# A nanobody against ribosomal protein S1

The starting design is a nanobody that lays its CDR3 along a strand of the target, ribosomal protein S1 from leotiomyceta (possibly a single domain), and cradles the target's N-terminal tail.

Target: MSFQDPKKTGQADAPKIHKIRITLTSRKVQSLEKVCTELIDRAKSKDLRVKGPVRLPTKNLKITTRKTPCGEGSKTWDTYEMRIHKRLIDLNAPTEVVKQIIINIEAGVEVEVTIAA

Starting design: QVQLVESGGGLVQAGGSLRLSCAASGRIISVLEMAWFRQAPGKEREFVAAVKLDGTTYYADSVKGRFTISRDNAKNTVFLQMNSLKPEDTAVYYCAARVRYRIAGIRIIEDYWGQGTQVTVSS

Numbering is sequential along each chain, and residues are the binder's unless marked as the target's. Binder R107 and I109 pair backbones with target V111, V113 and I115, while E33, A35, F37, A96, R98, D111 and W113 surround target F3. All structures and binding effects here are model predictions, not experimental findings.

## CDR3 along the target strand

Q: E110 rests against target I115, and D111 against target F3. Does E110F with D111L gain or lose predicted affinity?

A: It loses a great deal, and no reliable pose emerges. Replacing neighbouring acids with bulky hydrophobes may disturb the loop, but neither change is isolated.

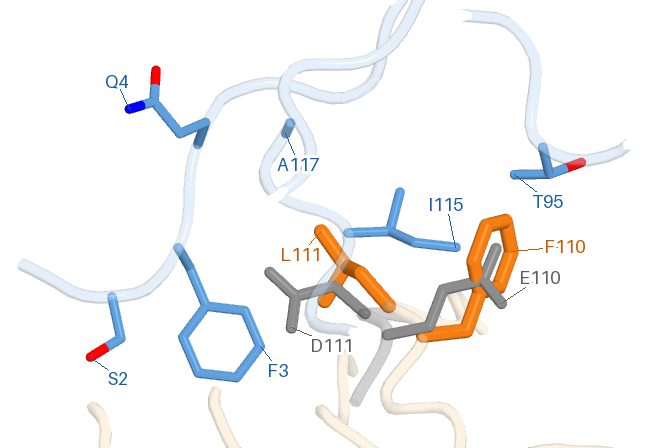
D111L and E110F near target F3 and I115, with old side chains gray, new ones orange and target residues blue. Dashes in these pictures mark polar contacts in a single prediction; the text follows the consensus of the predictions, so the two can differ.

Q: I106 touches target I102 and V111. Would I106M be preferred over the current lead?

A: No, the lead is predicted to bind better. Methionine keeps target I102 but loses V111, suggesting that a branched side chain fits this hydrophobic patch better.

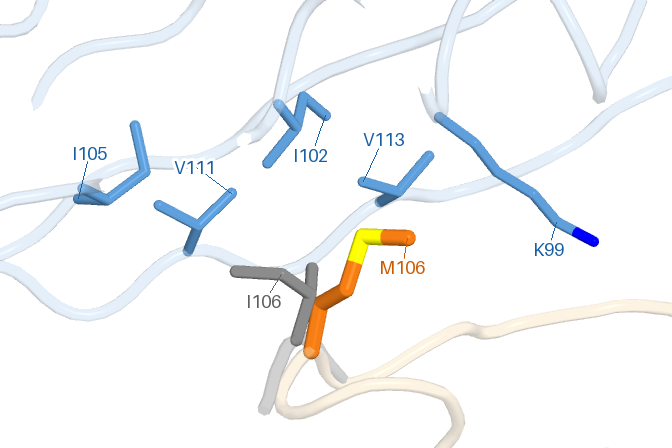
I106M with target I102 and V111.

Q: A35 touches target F3, I106 sits on the hydrophobic patch, and R107 pairs with the strand and forms a salt bridge to target E112. Is binding lost with A35P, I106E and R107P?

A: Yes, predicted binding declines sharply, leaving the pose uncertain. Proline cannot donate a backbone hydrogen bond and glutamate suits hydrophobic surroundings poorly, so several causes are plausible.

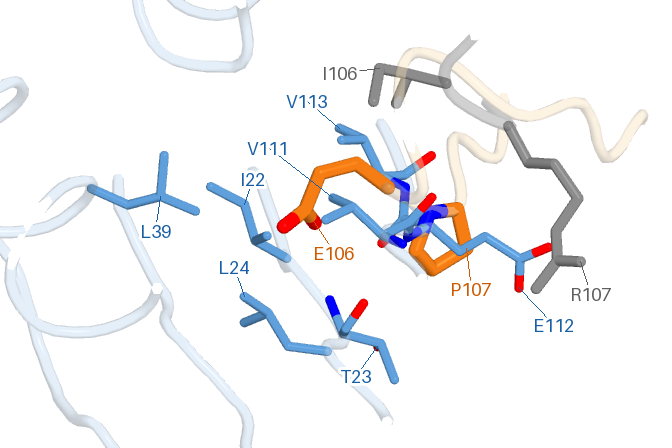
I106E and R107P, laid onto the earlier design's pose, near target V111, E112 and V113.

Q: R107 hydrogen-bonds to the backbone of target V111 and V113, and E110 touches target I115. Does R107P with E110M strengthen the hold?

A: No, modelled binding gets far weaker, again without a dependable pose. Both R107P variants point to broken strand pairing, though neither tests proline alone.

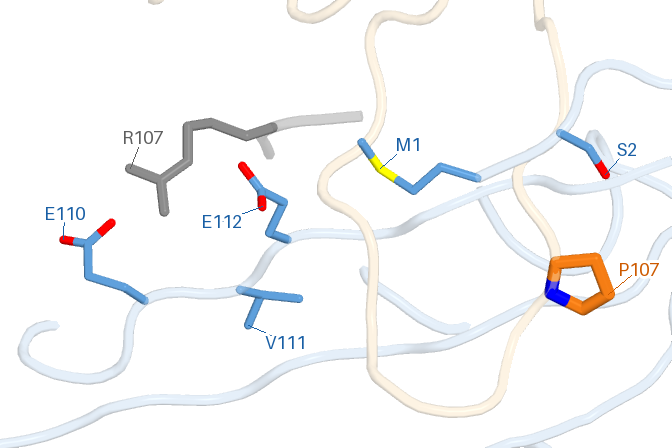
R107P, laid onto the earlier design's pose, near target V111 and E112.

Q: R98 touches target M1 and F3 and hydrogen-bonds to the tail's backbone, I106 meets target I102 and V111, and D111 meets target F3. True or false: R98N, I106L and D111T together change binding very little.

A: False; predicted binding deteriorates greatly. L106 adds target V113 and T111 keeps F3, but N98 retains only F3. A looser grip on the tail may contribute.

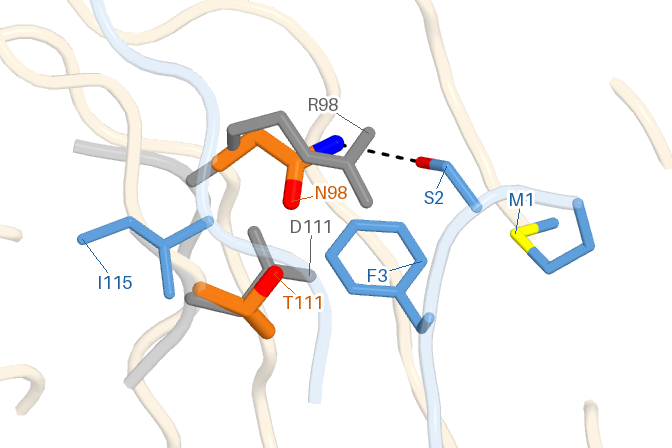
R98N and D111T with target M1, S2 and F3.

Q: A97 grazes target F3, R107 holds the strand and target E112, and E110 touches target I115. What do A97V, R107K and E110Q do to the complex's strength?

A: They weaken it in the model. V97 and Q110 touch what their predecessors did, but K107 loses the salt bridge and the backbone bond to target V111, making it the likeliest cause.

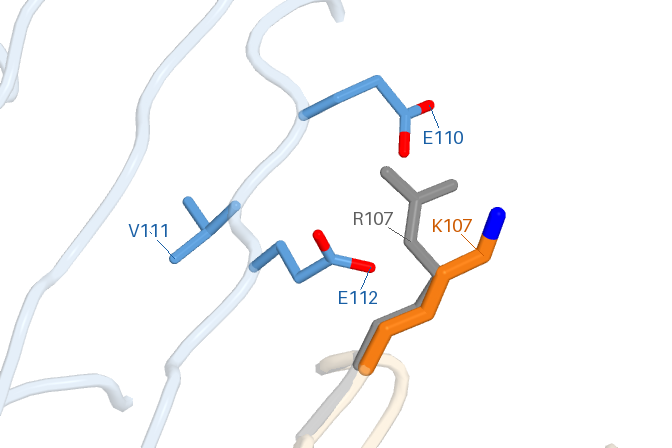
R107K with target V111 and E112.

## The base of CDR3 and its charges

Q: D111 lies against target F3. Does D111P gain or lose affinity relative to the current lead?

A: It gains predicted affinity and becomes the lead. Proline keeps target F3 and adds A117, while R98 lets go of target M1. The ring may fit between the target's two ends, though the contacts alone do not establish the cause.

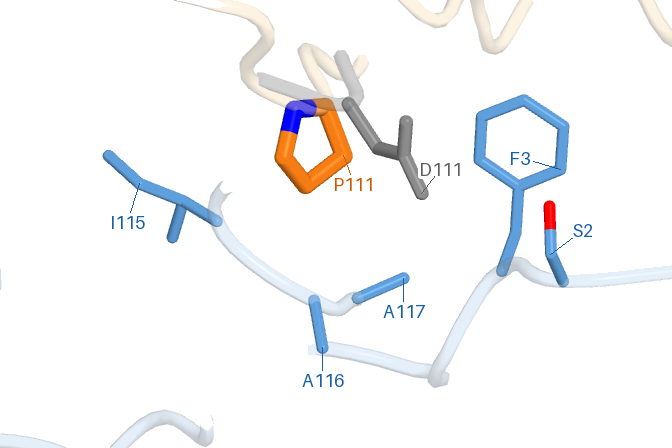
D111P with target F3, A116 and A117.

Q: R100 forms a salt bridge with target E112. Would R100S be preferred?

A: No, the current lead is expected to bind better. Serine makes no lasting target contact, and although P111 picks up target A116, the lost charge pair probably matters more.

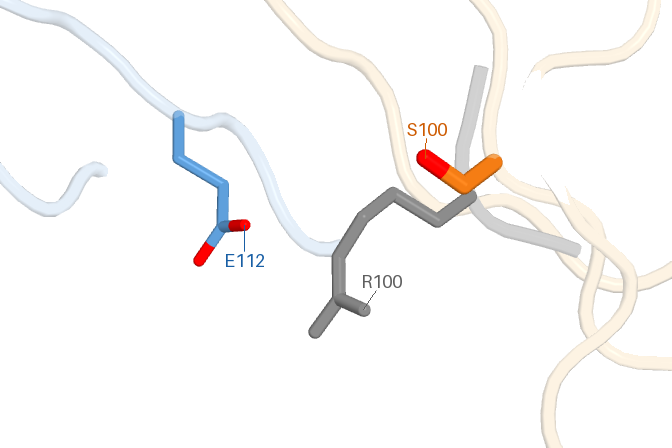
R100S with target E112.

Q: In the current lead, E110 touches target I115 and forms a salt bridge with target K99. Is binding lost with E110D?

A: Yes, computed binding declines. Aspartate keeps target I115 but seems too short to reach K99. A new hydrogen bond from R98 to the target I115 backbone does not make up the difference.

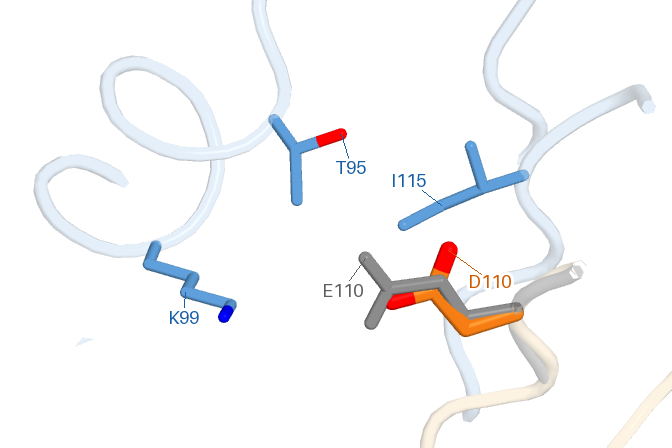
E110D with target K99 and I115.

## The CDR3 tip and the target helix

Q: Neither I103 nor G105 steadily touches the target. Does I103F with G105R strengthen the hold?

A: Yes, the pair strengthens predicted binding and is carried forward. F103 lies against target K99, and R105 hydrogen-bonds to the backbone of target I105. Both plausibly help by extending the interface, but their shares are unknown.

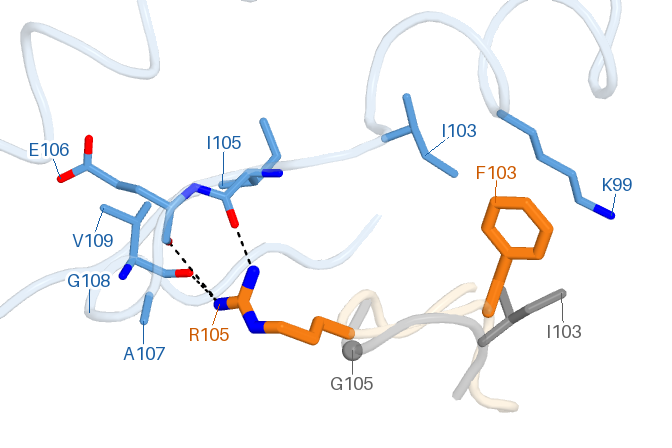
I103F and G105R with target K99, I105 and A107.

Q: I29 and Y58 make no lasting target contact, while I106 touches target I102, I105 and V111. True or false: I29L, Y58N and I106V together change binding very little.

A: False; modelled binding improves, and all three enter the lead. L29 and N58 stay off the interface, and V106 keeps target I102 and V111. F103 now reaches target I102 and R105 reaches target A107. Valine may let the tip settle closer, though indirect effects of the other changes remain possible.

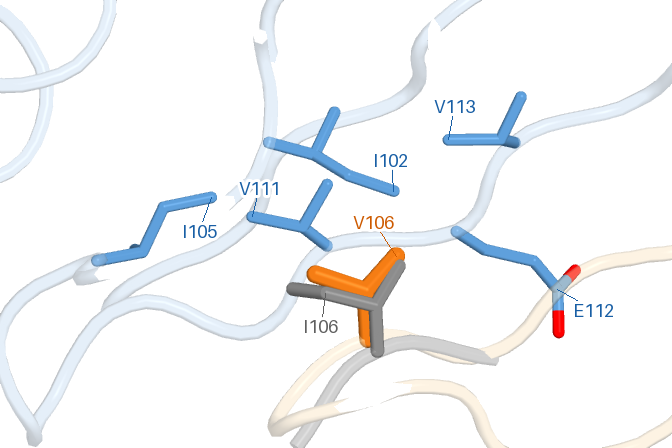
I106V with target I102, I105 and V111.

Q: F103 covers target K99 and I102. What does F103L do to the complex's strength?

A: Nothing notable is predicted, so the lead stays. Leucine keeps only target K99, I108 shifts from target K99 to V113, and E110 regains its salt bridge to target K99. An aromatic ring appears dispensable here.

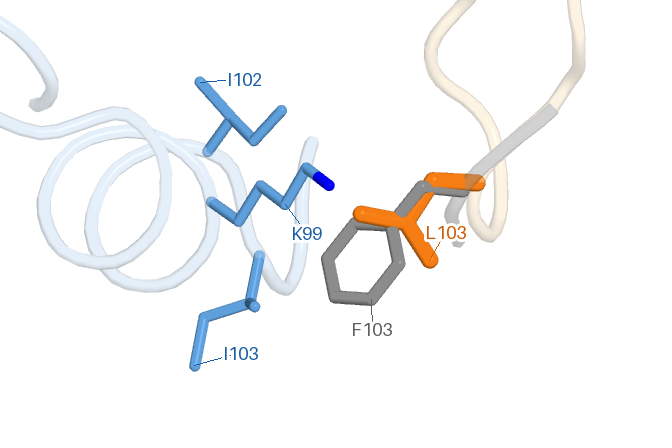
F103L with target K99 and I102.

Q: Y101 brushes target K99, F103 touches target K99 and I102, and I108 touches target K99 and I115. Do Y101F, F103L and I108T gain or lose affinity?

A: They lose much of the predicted affinity. F101 and T108 leave target K99, L103 leaves target I102, R105 leaves target A107, and R107 loses a salt bridge to target E110. Since F103L alone is tolerated, suspicion falls on Y101F or the smaller, polar I108T.

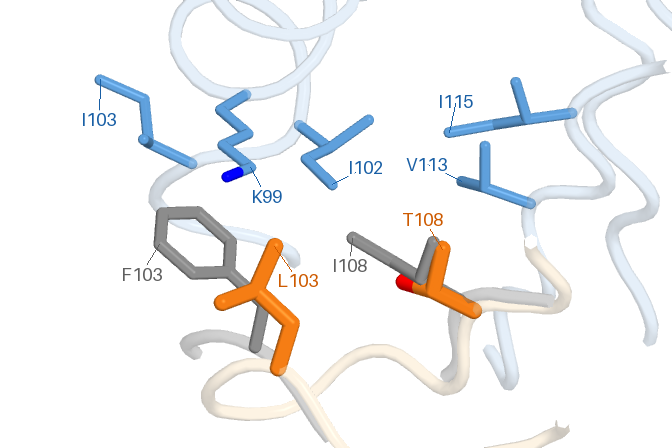
I108T and F103L with target K99, I102 and I115.

## Around target F3 and the neighbouring strand

Q: A35 touches target F3, R98 touches target M1 and F3, and P111 touches target F3 and I115 through A117. Would A35Y, R98F and P111A be preferred?

A: No, the prediction favors the current lead. Y35 and F98 make no lasting contact, A111 only skims target I115 and A117, E33 and F37 lose target F3, and R105 loses target A107. The added rings may crowd the tail out of its pocket.

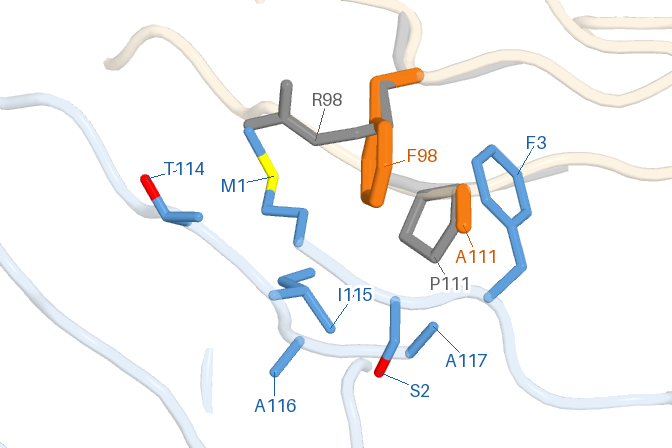
P111A and R98F with target M1, F3, I115 and A117.

Q: R98 touches target M1 and F3, while I109 pairs with the strand and lies over target E112 and T114. Is binding lost with R98I and I109Y?

A: Yes, predicted binding declines, although both positions keep their contacts. Y101, A104 and V106 add contacts, but R100 loses its salt bridge to target E112 and R105 leaves target A107. A shifted loop could be responsible.

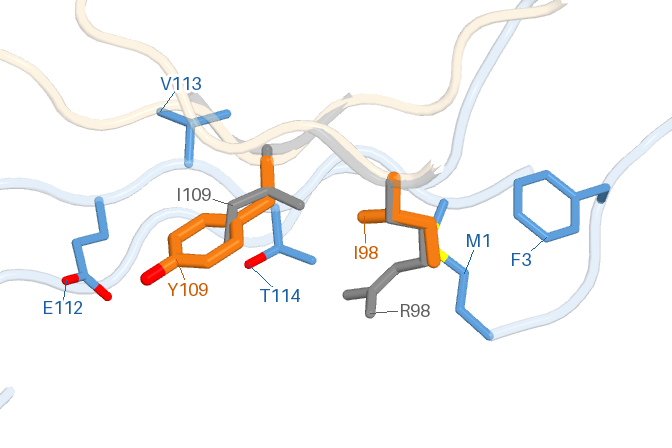
R98I and I109Y with target M1, F3, E112 and T114.

Q: P111 touches target F3 and I115 through A117. Does P111D strengthen the hold?

A: No, computed binding stays roughly where it was, and the lead keeps proline. Aspartate touches only target F3, while R98 regains a hydrogen bond to the target M1 backbone. Proline's earlier advantage apparently depends on the surrounding sequence.

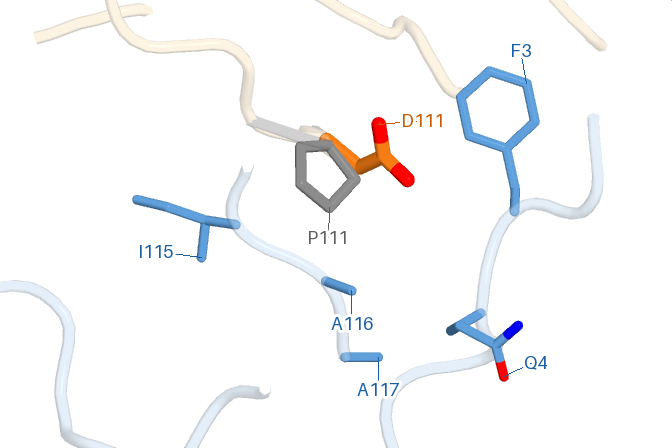
P111D with target F3, I115 and A117.

Q: A96 touches target F3, and F103 touches target K99 and I102. True or false: A96I with F103E changes binding very little.

A: False; predicted binding deteriorates. Neither new residue holds a target contact, and E33, A35 and F37 lose target F3, though R105 gains a salt bridge to target E110. Isoleucine may overfill the pocket, while glutamate gives up the helix packing.

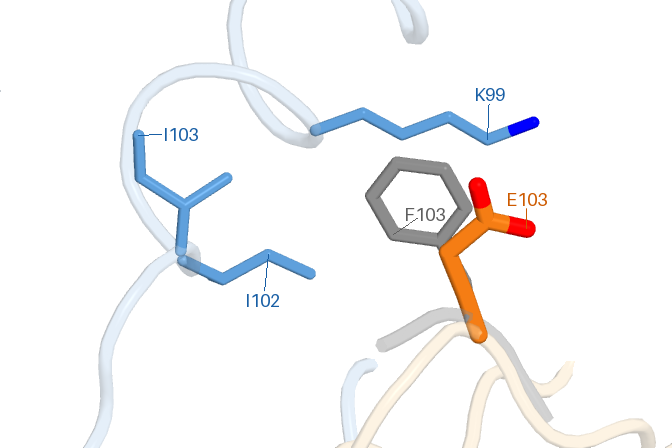
F103E with target K99 and I102.

## What this target wants

The best design carries I29L, Y58N, I103F, G105R, I106V and D111P, and is predicted to bind far better than the start, in a confidently modelled pose.

Final design: QVQLVESGGGLVQAGGSLRLSCAASGRILSVLEMAWFRQAPGKEREFVAAVKLDGTTNYADSVKGRFTISRDNAKNTVFLQMNSLKPEDTAVYYCAARVRYRFARVRIIEPYWGQGTQVTVSS

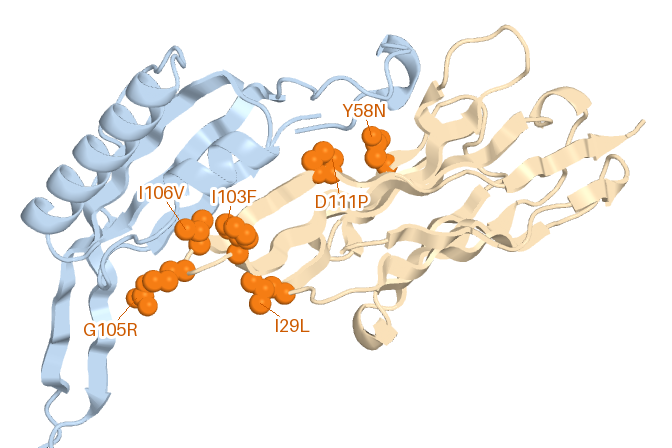
The final complex, with the target pale blue, the binder pale orange and side chains that differ from the start as orange spheres.

The predictions favor intact backbone pairing through binder 107 and 109, arginines at 100 and 107 facing target E112, and glutamate over aspartate at 110. Toward the target helix, they favor hydrophobic side chains: phenylalanine or leucine at 103, valine at 106 and isoleucine at 108, with R105 reaching the adjoining target loop.

Around target F3, they favor small residues at 35 and 96, with R98 retained and E33, F37 and W113 completing the pocket. Proline and aspartate both serve at 111 in the final design. R45 pairs with target D5 but is never varied.

The predictions argue against methionine at 106 and serine at 100. With less certainty, because these changes come in combinations, they also disfavor proline at 107, acids at 103 or 106, and extra bulk in the pocket for target F3.